# Substitutions in a minibinder against a bacterial glyoxalase

Target, a bacterial glyoxalase: MEGEIVMTRGIDHIGMTVPSIEEATAFFQEAFGAEVSYDVQRPEQEPMAGDEVEKQLGLPEGTSIIHMRLLRIGDGPTFELFELGTEPDKEPLRISDIGIHHFAFYVDNIEQASERFEAAGGSLLSPPHSLDDEEDGPHNAGVYGKTPWGSLVELIKYPDGVDYPKGSEAPRWTPPKN

Starting minibinder: MDAEERRFLAYFGPDPTPEQEALARLYRRMYPDPRVLEAYGRLWAARDAGASREERRRLKREIRRVQREVRRER

Structure prediction before any mutation:
């Protein structure tokens, strides 16, 4: 056991490019009670741009970043929002695309959260529905929706937990209890 | 609330919670065909009654069948 060292302590934050940080902030505040931590790059500053920034961040040539903001939603990790000074290359990713296509918010009241999501300007893809297989507890539910700018998100609850199969090597991460 | 929404809501019994009322509103709006609503209502009722995973899977297959039938009629 002495030689087993866990060096990674989890996901620290999630980066998300949005067309407008002010509109996305308002959406996340209205839908999920998001709170602003701070801005790292402010619109009145010189944009983050140029060859060294492109190399360091893996940006396509000519890309500029004009605003960055950190949000917290509940007990989850930080969301790091980016607003470009240039047009984004692609539409938000779909589940059929390679890459990170969505993230999920754990909610205690999925029906209320669904209505709140729509009231904030989001669009649900279905009503809340049962989960499947190991996640199909009788009070567990999920639903996908899109933000006003088209990013895929999920609302989820699993008060019945997960029916872990034999051979499972780790429990899933779950939000802290209130 | 229209008759179809009321029929779906009845699957939760005589005193639905505010959460169940919200669910019924969402289902009625997003699945307007009454056959789809009935199929989902049966699944929700079975979940509340503690139905086995096998029975819940059967009801989910029935929902998919009904949705395909409704889609074909468009």
């Amino acid at each position: 056991m002495e030689g087993e060292i866990v060096m990674t302590r989890g996901i620290d934050h999630i980066g998300m490019t949005v067309p407008s940080i002010e509109e996305a902030t308002a959406f996340f505040q209205e839908a999920f009670g998001a709170e602003v931590s701070y801005d790292v790059q402010r619109p009145e500053q010189e944009p983050m741009a140029g060859d060294e920034v492109e190399k360091q961040l893996g940006l396509p040539e000519g890309t500029s970043i004009i605003h960055m903001r950190l949000l917290r939603i509940g007990d989850g990790p930080t969301f790091e929002l980016f607003e470009l000074g240039t047009e984004p290359d692609k539409e938000p990713l779909r589940i059929s695309d390679i890459g990170i296509h969505h993230f999920a918010f754990y909610v205690d009241n999925i029906e209320q959260a669904s209505e709140r999501f729509e009231a904030a300007g989001g669009s649900l893809l279905s009503p809340p529905h049962s989960l499947d297989d190991e996640e199909d507890g009788p009070h567990n539910a999920g639903v996908y929706g899109k933000t006003p700018w088209g990013s895929l998100v999920e609302l989820i609850k699993y008060p019945d937990g997960v029916d872990y199969p034999k051979g499972s090597e780790a429990p899933r991460w779950t939000p802290p209890k209130n | 609330m229209d008759a179809e929404e009321r029929r779906f809501l009845a699957y939760f019994g005589p005193d639905p919670t505010p959460e169940q009322e919200a669910l019924a509103r969402l289902y009625r709006r997003m699945y307007p065909d009454p056959r789809v609503l009935e199929a989902y209502g049966r699944l929700w009722a079975a979940r509340d009654a503690g139905a086995s995973r096998e029975e819940r899977r059967r009801l989910k297959r029935e929902i998919r069948r009904v949705q395909r039938e409704v889609r074909r009629e468009r």

All structures and binding outcomes described here came from computation, and none was measured.

## Tyr27Glu

Tyr27Glu, in the binder's second helix, was predicted to weaken binding greatly relative to the starting design, which remained the reference. The tyrosine had rested against target Pro127 and hydrogen-bonded to the backbone of Pro128. With glutamate, the binder could not be placed on the target reliably. A shorter, charged side chain was probably a poor substitute for an aromatic ring against proline.

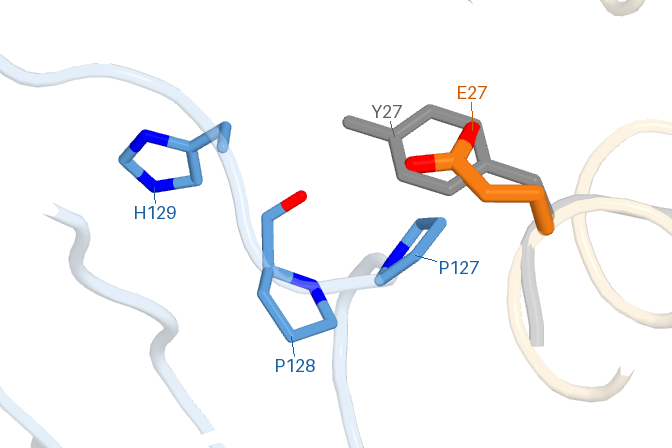
Tyr27Glu near target Pro127, Pro128 and His129, with the old side chain gray, the new one orange and target residues blue. Only one of the repeated predictions is pictured each time, with dashes for its possible hydrogen bonds; the text counts only contacts that most of the models share.

## Met30Phe and Leu43Glu

The variant combining Met30Phe in helix 2 with Leu43Glu in helix 3 was expected to be a stronger binder and became the reference. Phe30 covered the same target stretch as methionine, Leu124 through Pro127, where a rigid ring may have fitted more snugly. Glu43 hydrogen-bonded to target Ser130, which leucine had only grazed. Binder Trp44 and Arg47 also gained packing against His129 and Pro138, respectively. Either substitution, or both, could have supplied the gain.

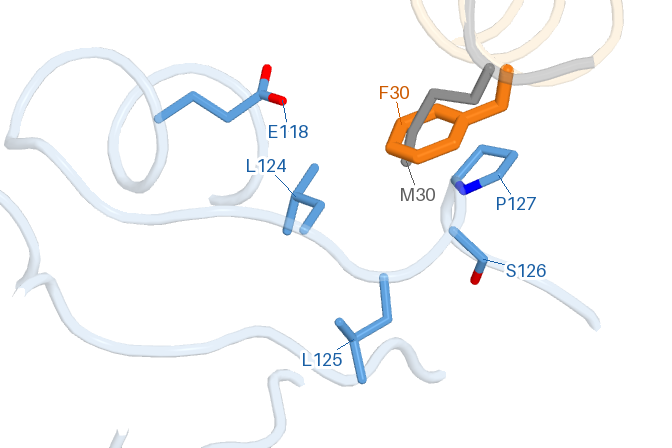
Met30Phe with target Glu118 and Leu124 through Pro127.

## Arg47Asp and Lys60Phe

Together, Arg47Asp in helix 3 and Lys60Phe in helix 4 were predicted to weaken binding sharply. Arg47 had lain against target Ser130 and Pro138, paired with Asp136 and hydrogen-bonded to the backbone of Gly137 and Pro138. Aspartate instead put a negative charge near Asp136. Phe60 gave up lysine's salt bridges to target Asp132 and Asp136 and its hydrogen bond to the Leu131 backbone. Removing two positive charges beside this acidic loop probably explained the loss, and neither substitution was kept.

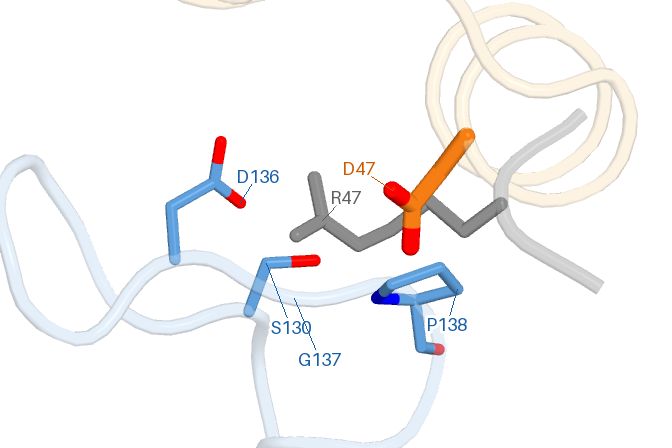
Arg47Asp with target Ser130, Asp136, Gly137 and Pro138.

## Arg64Phe

Arg64Phe, further along helix 4, left predicted binding essentially unchanged and was not adopted. Neither side chain touched the target consistently. Binder Lys60 traded its Asp136 salt bridge for a hydrogen bond to the target's Ser130 backbone, with no apparent net effect.

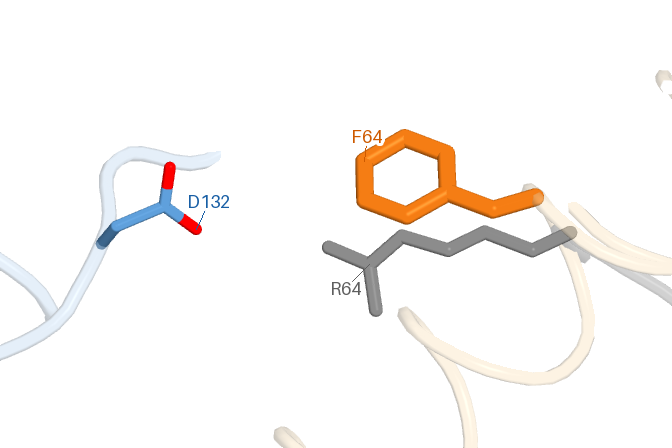
Arg64Phe with target Asp132.

## Leu26Phe

Leu26Phe, in helix 2, was predicted to strengthen binding, and this variant became the reference. Leucine had touched target Glu115 and Pro128. Phenylalanine retained both and also reached Ser114, Leu124 and Pro127, suggesting that the larger ring filled spare room between the target's helix and the adjoining loop. Elsewhere, binder Glu19 settled against Glu111, and Trp44 against Ser130.

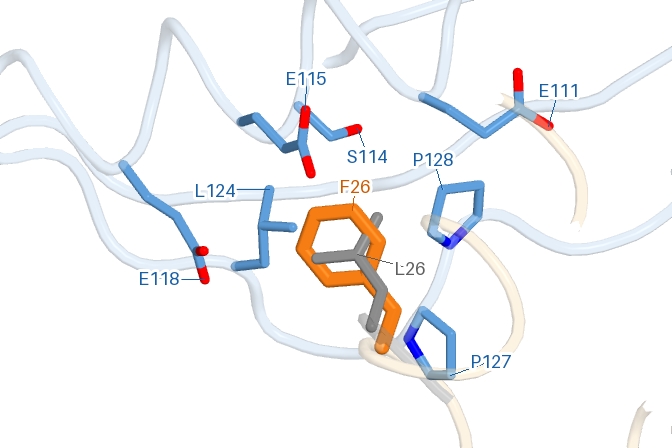
Leu26Phe among target Glu111, Ser114, Glu115, Glu118, Leu124, Pro127 and Pro128.

## Tyr27Arg

The Tyr27Arg variant was expected to be a much weaker binder and was discarded. Arginine preserved both the packing on target Pro127 and the hydrogen bond to the Pro128 backbone, so the local contacts did not explain the result. In helix 3, however, binder Glu43 and Trp44 lost their hold on the target's His129–Ser130 segment. With charges of both signs unfavorable at position 27, the aromatic ring itself seemed to matter.

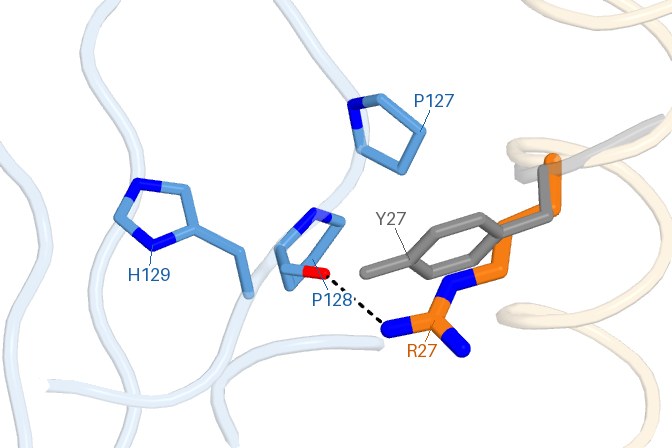
Tyr27Arg with target Pro127, Pro128 and His129.

## Arg25Lys and Arg47Glu

Pairing Arg25Lys in helix 2 with Arg47Glu was predicted to weaken binding severely, so the reference stood. Lys25 kept the positive charge but not the salt bridge to target Glu115, perhaps because lysine has less reach. Glu47 replaced attraction to target Asp136 with a nearby like charge, and binder Arg56 lost part of its contact with the same loop. Repulsion was a plausible contributor, though the two substitutions could not be separated.

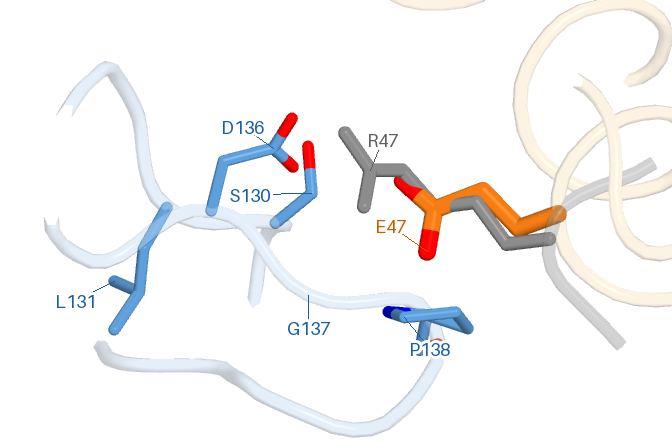
Arg47Glu with target Ser130, Leu131, Asp136, Gly137 and Pro138.

## Asp48Gln and Lys60Phe

With Asp48Gln in helix 3 and Lys60Phe, the design was expected to be a far weaker binder, and both were dropped. Asp48 had only brushed target His139, and glutamine made no lasting contact. Phe60 again lost lysine's links to target Leu131, Asp132 and Asp136, while binder Glu43 and Trp44 lost their contacts too. Position 60 was the likelier cause, given how much more it had done at the interface.

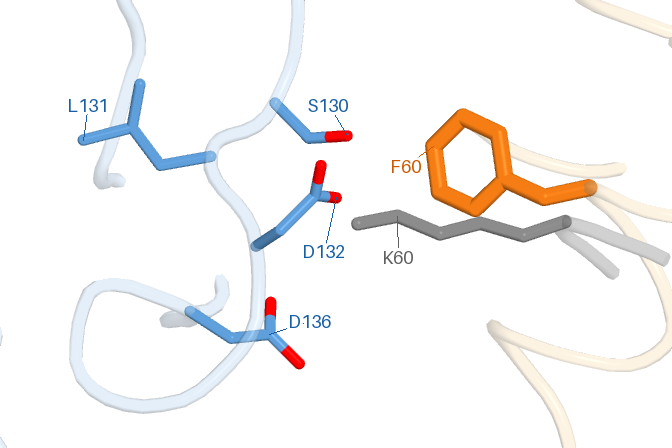
Lys60Phe with target Ser130, Leu131, Asp132 and Asp136.

## Arg56Thr

Arg56Thr, in helix 4, was predicted to weaken binding and was not kept. Arginine had formed a salt bridge with target Asp136, hydrogen-bonded to its backbone and leaned on Pro138. Threonine offered only a hydrogen bond to Asp136, and binder Lys60 also lost its salt bridge to that residue. A short, neutral side chain apparently replaced only part of what arginine provided.

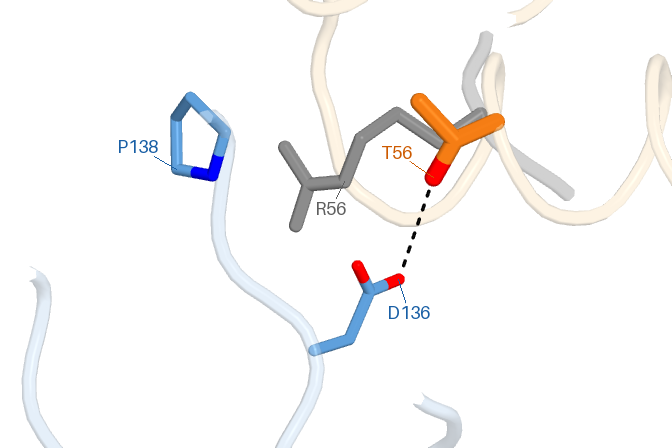
Arg56Thr with target Asp136 and Pro138.

## Leu23Tyr

Introducing Leu23Tyr into helix 2 was predicted to weaken binding considerably, leaving the reference in place. Both side chains sat against target Glu111 and Pro128, which gave no direct explanation. Binder Trp44 lost its packing, however, and Arg47 lost its salt bridge to Asp136. The bulkier tyrosine may have shifted how the binder sat on the target.

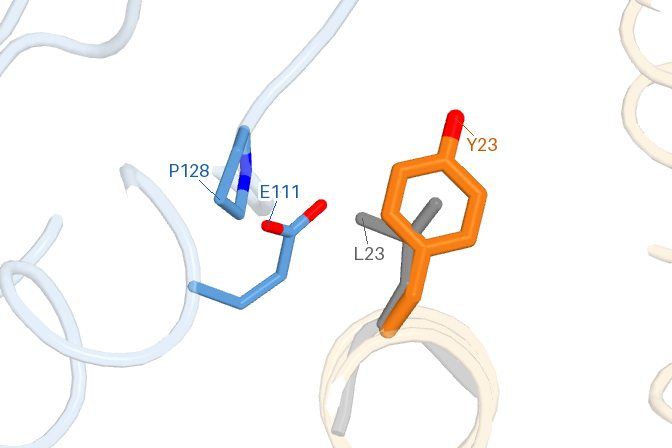
Leu23Tyr with target Glu111 and Pro128.

## Glu19Tyr and Arg47His

The variant carrying Glu19Tyr in helix 2 and Arg47His was expected to be a weaker binder and was set aside. Tyr19 still touched target Glu111 but lacked glutamate's hydrogen bond to Asn109, and binder Leu23 lost its packing. His47 stayed against the target loop, although the Asp136 salt bridge became a hydrogen bond, as would suit a mostly uncharged side chain. Either site could have accounted for the decline.

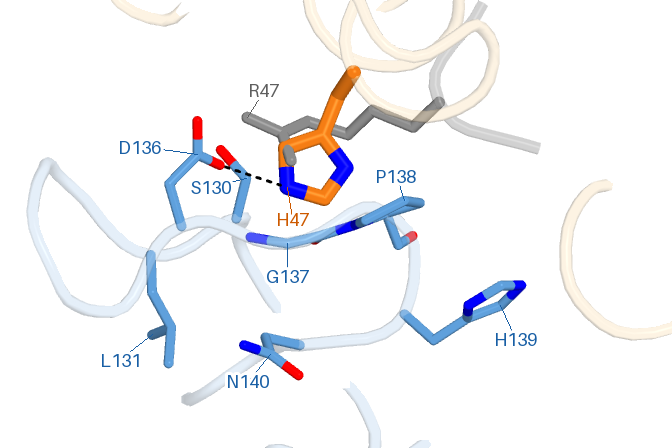
Arg47His with target Ser130, Leu131 and Asp136 through Asn140.

## Lys60Tyr

On its own, Lys60Tyr was predicted to weaken binding greatly, and lysine was retained. Tyrosine made no persistent target contact, forfeiting the salt bridges to Asp132 and Asp136 and the hydrogen bond to the Leu131 backbone. Binder Glu43 and Trp44 also came away from Ser130. Like the Lys60Phe variants, this suggested that a flexible, positive side chain suited the acidic loop much better than a ring.

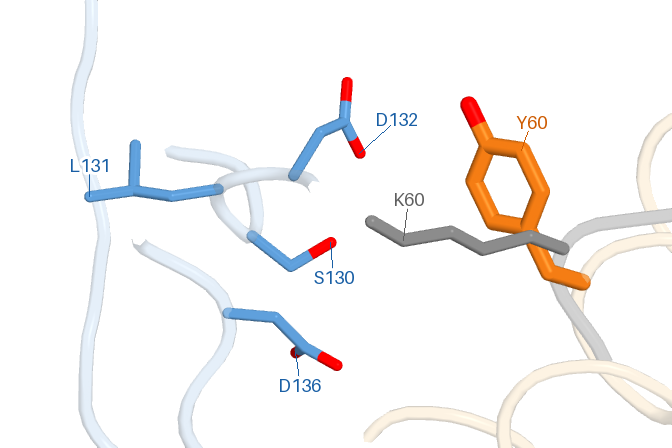
Lys60Tyr with target Ser130, Leu131, Asp132 and Asp136.

## Ala22Ser and Arg47Ser

The combination of Ala22Ser in helix 2 and Arg47Ser was expected to bind about as well as the reference, which it did not replace. Ser22 exchanged alanine's packing on target Glu111 for a hydrogen bond to Glu115. Ser47 kept only the contact with target Pro138. Arginine was therefore not indispensable here: either the new hydrogen bond compensated, or a small polar residue at position 47 cost little.

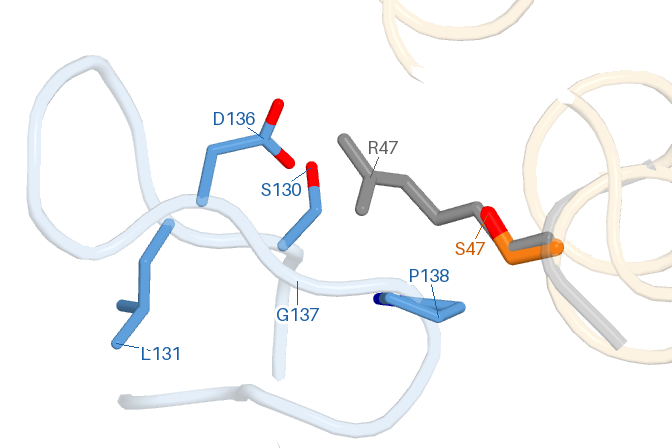
Arg47Ser with target Ser130, Leu131, Asp136, Gly137 and Pro138.

## Arg25Lys and Phe30Arg

Arg25Lys with Phe30Arg, both in helix 2, gave a design expected to be a much weaker binder, and neither was carried forward. Lys25 again missed the salt bridge to target Glu115. Arg30 touched only Pro127, leaving phenylalanine's contacts with Leu124, Leu125 and Ser126 unmade. A charged group probably suited this largely nonpolar patch poorly, though Arg25Lys may have shared the blame.

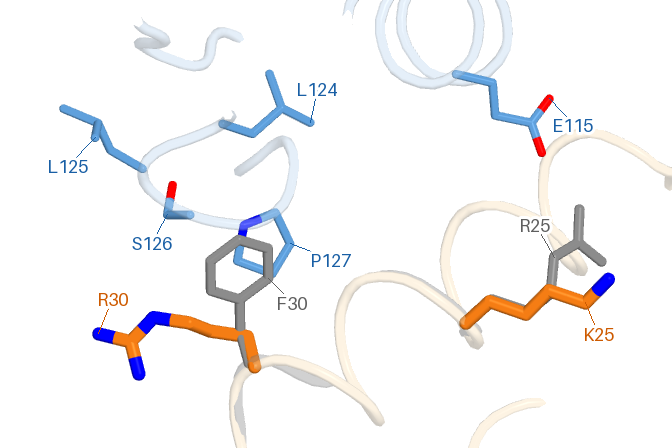
Phe30Arg and Arg25Lys with target Glu115 and Leu124 through Pro127.

## Glu19His and Arg47Val

Glu19His and Arg47Val together were predicted to weaken binding substantially and were rejected. His19 hydrogen-bonded to target Glu111 instead of Asn109, and binder Leu23 lost contact with Pro128. Val47 touched only target Pro138. Because serine had kept that same contact without a net penalty in its variant, the loss of arginine's interactions was an incomplete explanation. The change at position 19, or valine's branched, nonpolar side chain, may also have mattered.

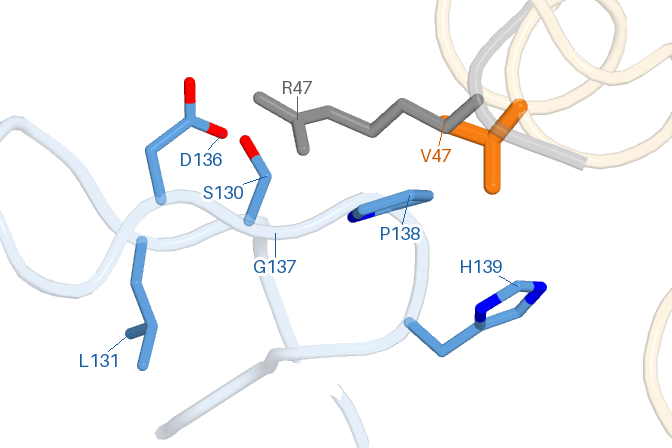
Arg47Val with target Ser130, Leu131 and Asp136 through His139.

## Ala22Leu and Arg28Ala

Ala22Leu and Arg28Ala, both in helix 2, were predicted to strengthen binding, making this variant the reference. Alanine at position 22 had reached only target Glu111, whereas leucine also lay against Gln112 and Glu115, whose carbon chains can offer nonpolar surface. Position 28 had no stable target contact before or after. Added packing was thus the likelier source of the gain, although Ala22Leu was not tested alone. The gain came even though binder Arg56 lost its backbone hydrogen bond to Asp136 and Lys60 its salt bridge to that residue.

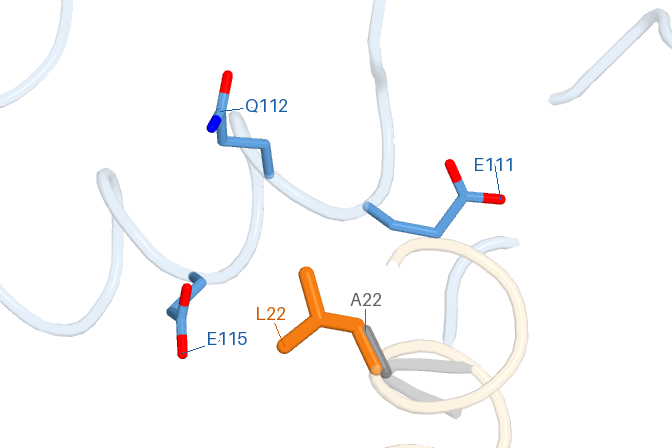
Ala22Leu with target Glu111, Gln112 and Glu115.

## The final design and what the predictions favored

The best design carried Ala22Leu, Leu26Phe, Arg28Ala, Met30Phe and Leu43Glu. Its interface was modelled with confidence, and it was expected to be a much stronger binder than the starting design.

Final minibinder: MDAEERRFLAYFGPDPTPEQELLARFYARFYPDPRVLEAYGREWAARDAGASREERRRLKREIRRVQREVRRER

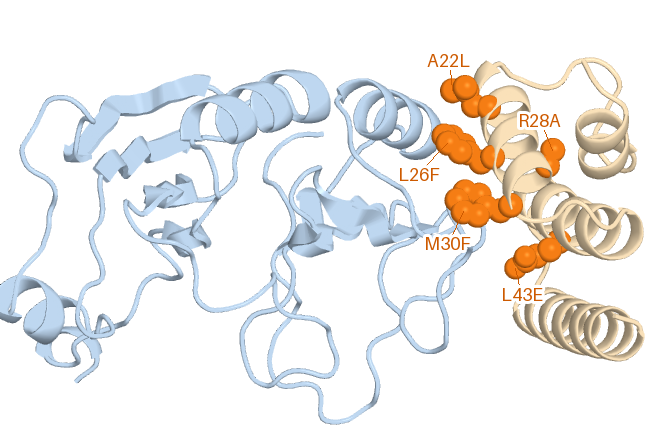
The final complex, with the target pale blue, the binder pale orange and side chains that differ from the start as orange spheres.

Along binder helix 2, the predictions favored nonpolar and aromatic packing: leucines at 22 and 23 against the target's Glu111 region, and Phe26, Tyr27 and Phe30 over target Leu124 through Pro128. Polar contacts bordered this patch, with binder Glu19, Arg25 and Arg29 meeting target Asn109, Glu115 and Glu118, though their individual contributions were not isolated.

At the target's acidic loop, the predictions favored long, positive side chains, particularly binder Lys60 near Asp132 and Arg56 near Asp136. Arg47 suited this loop too, although serine was tolerated alongside Ala22Ser. Binder Glu43 and Trp44 added contacts around target His129 and Ser130.

The choices to avoid, on these predictions, were a charge at binder position 27, tyrosine at 23, a ring at 60 and a short, neutral residue at 56. Acidic residues at 47 and arginine at 30 also looked unfavorable, on the less direct evidence of paired substitutions.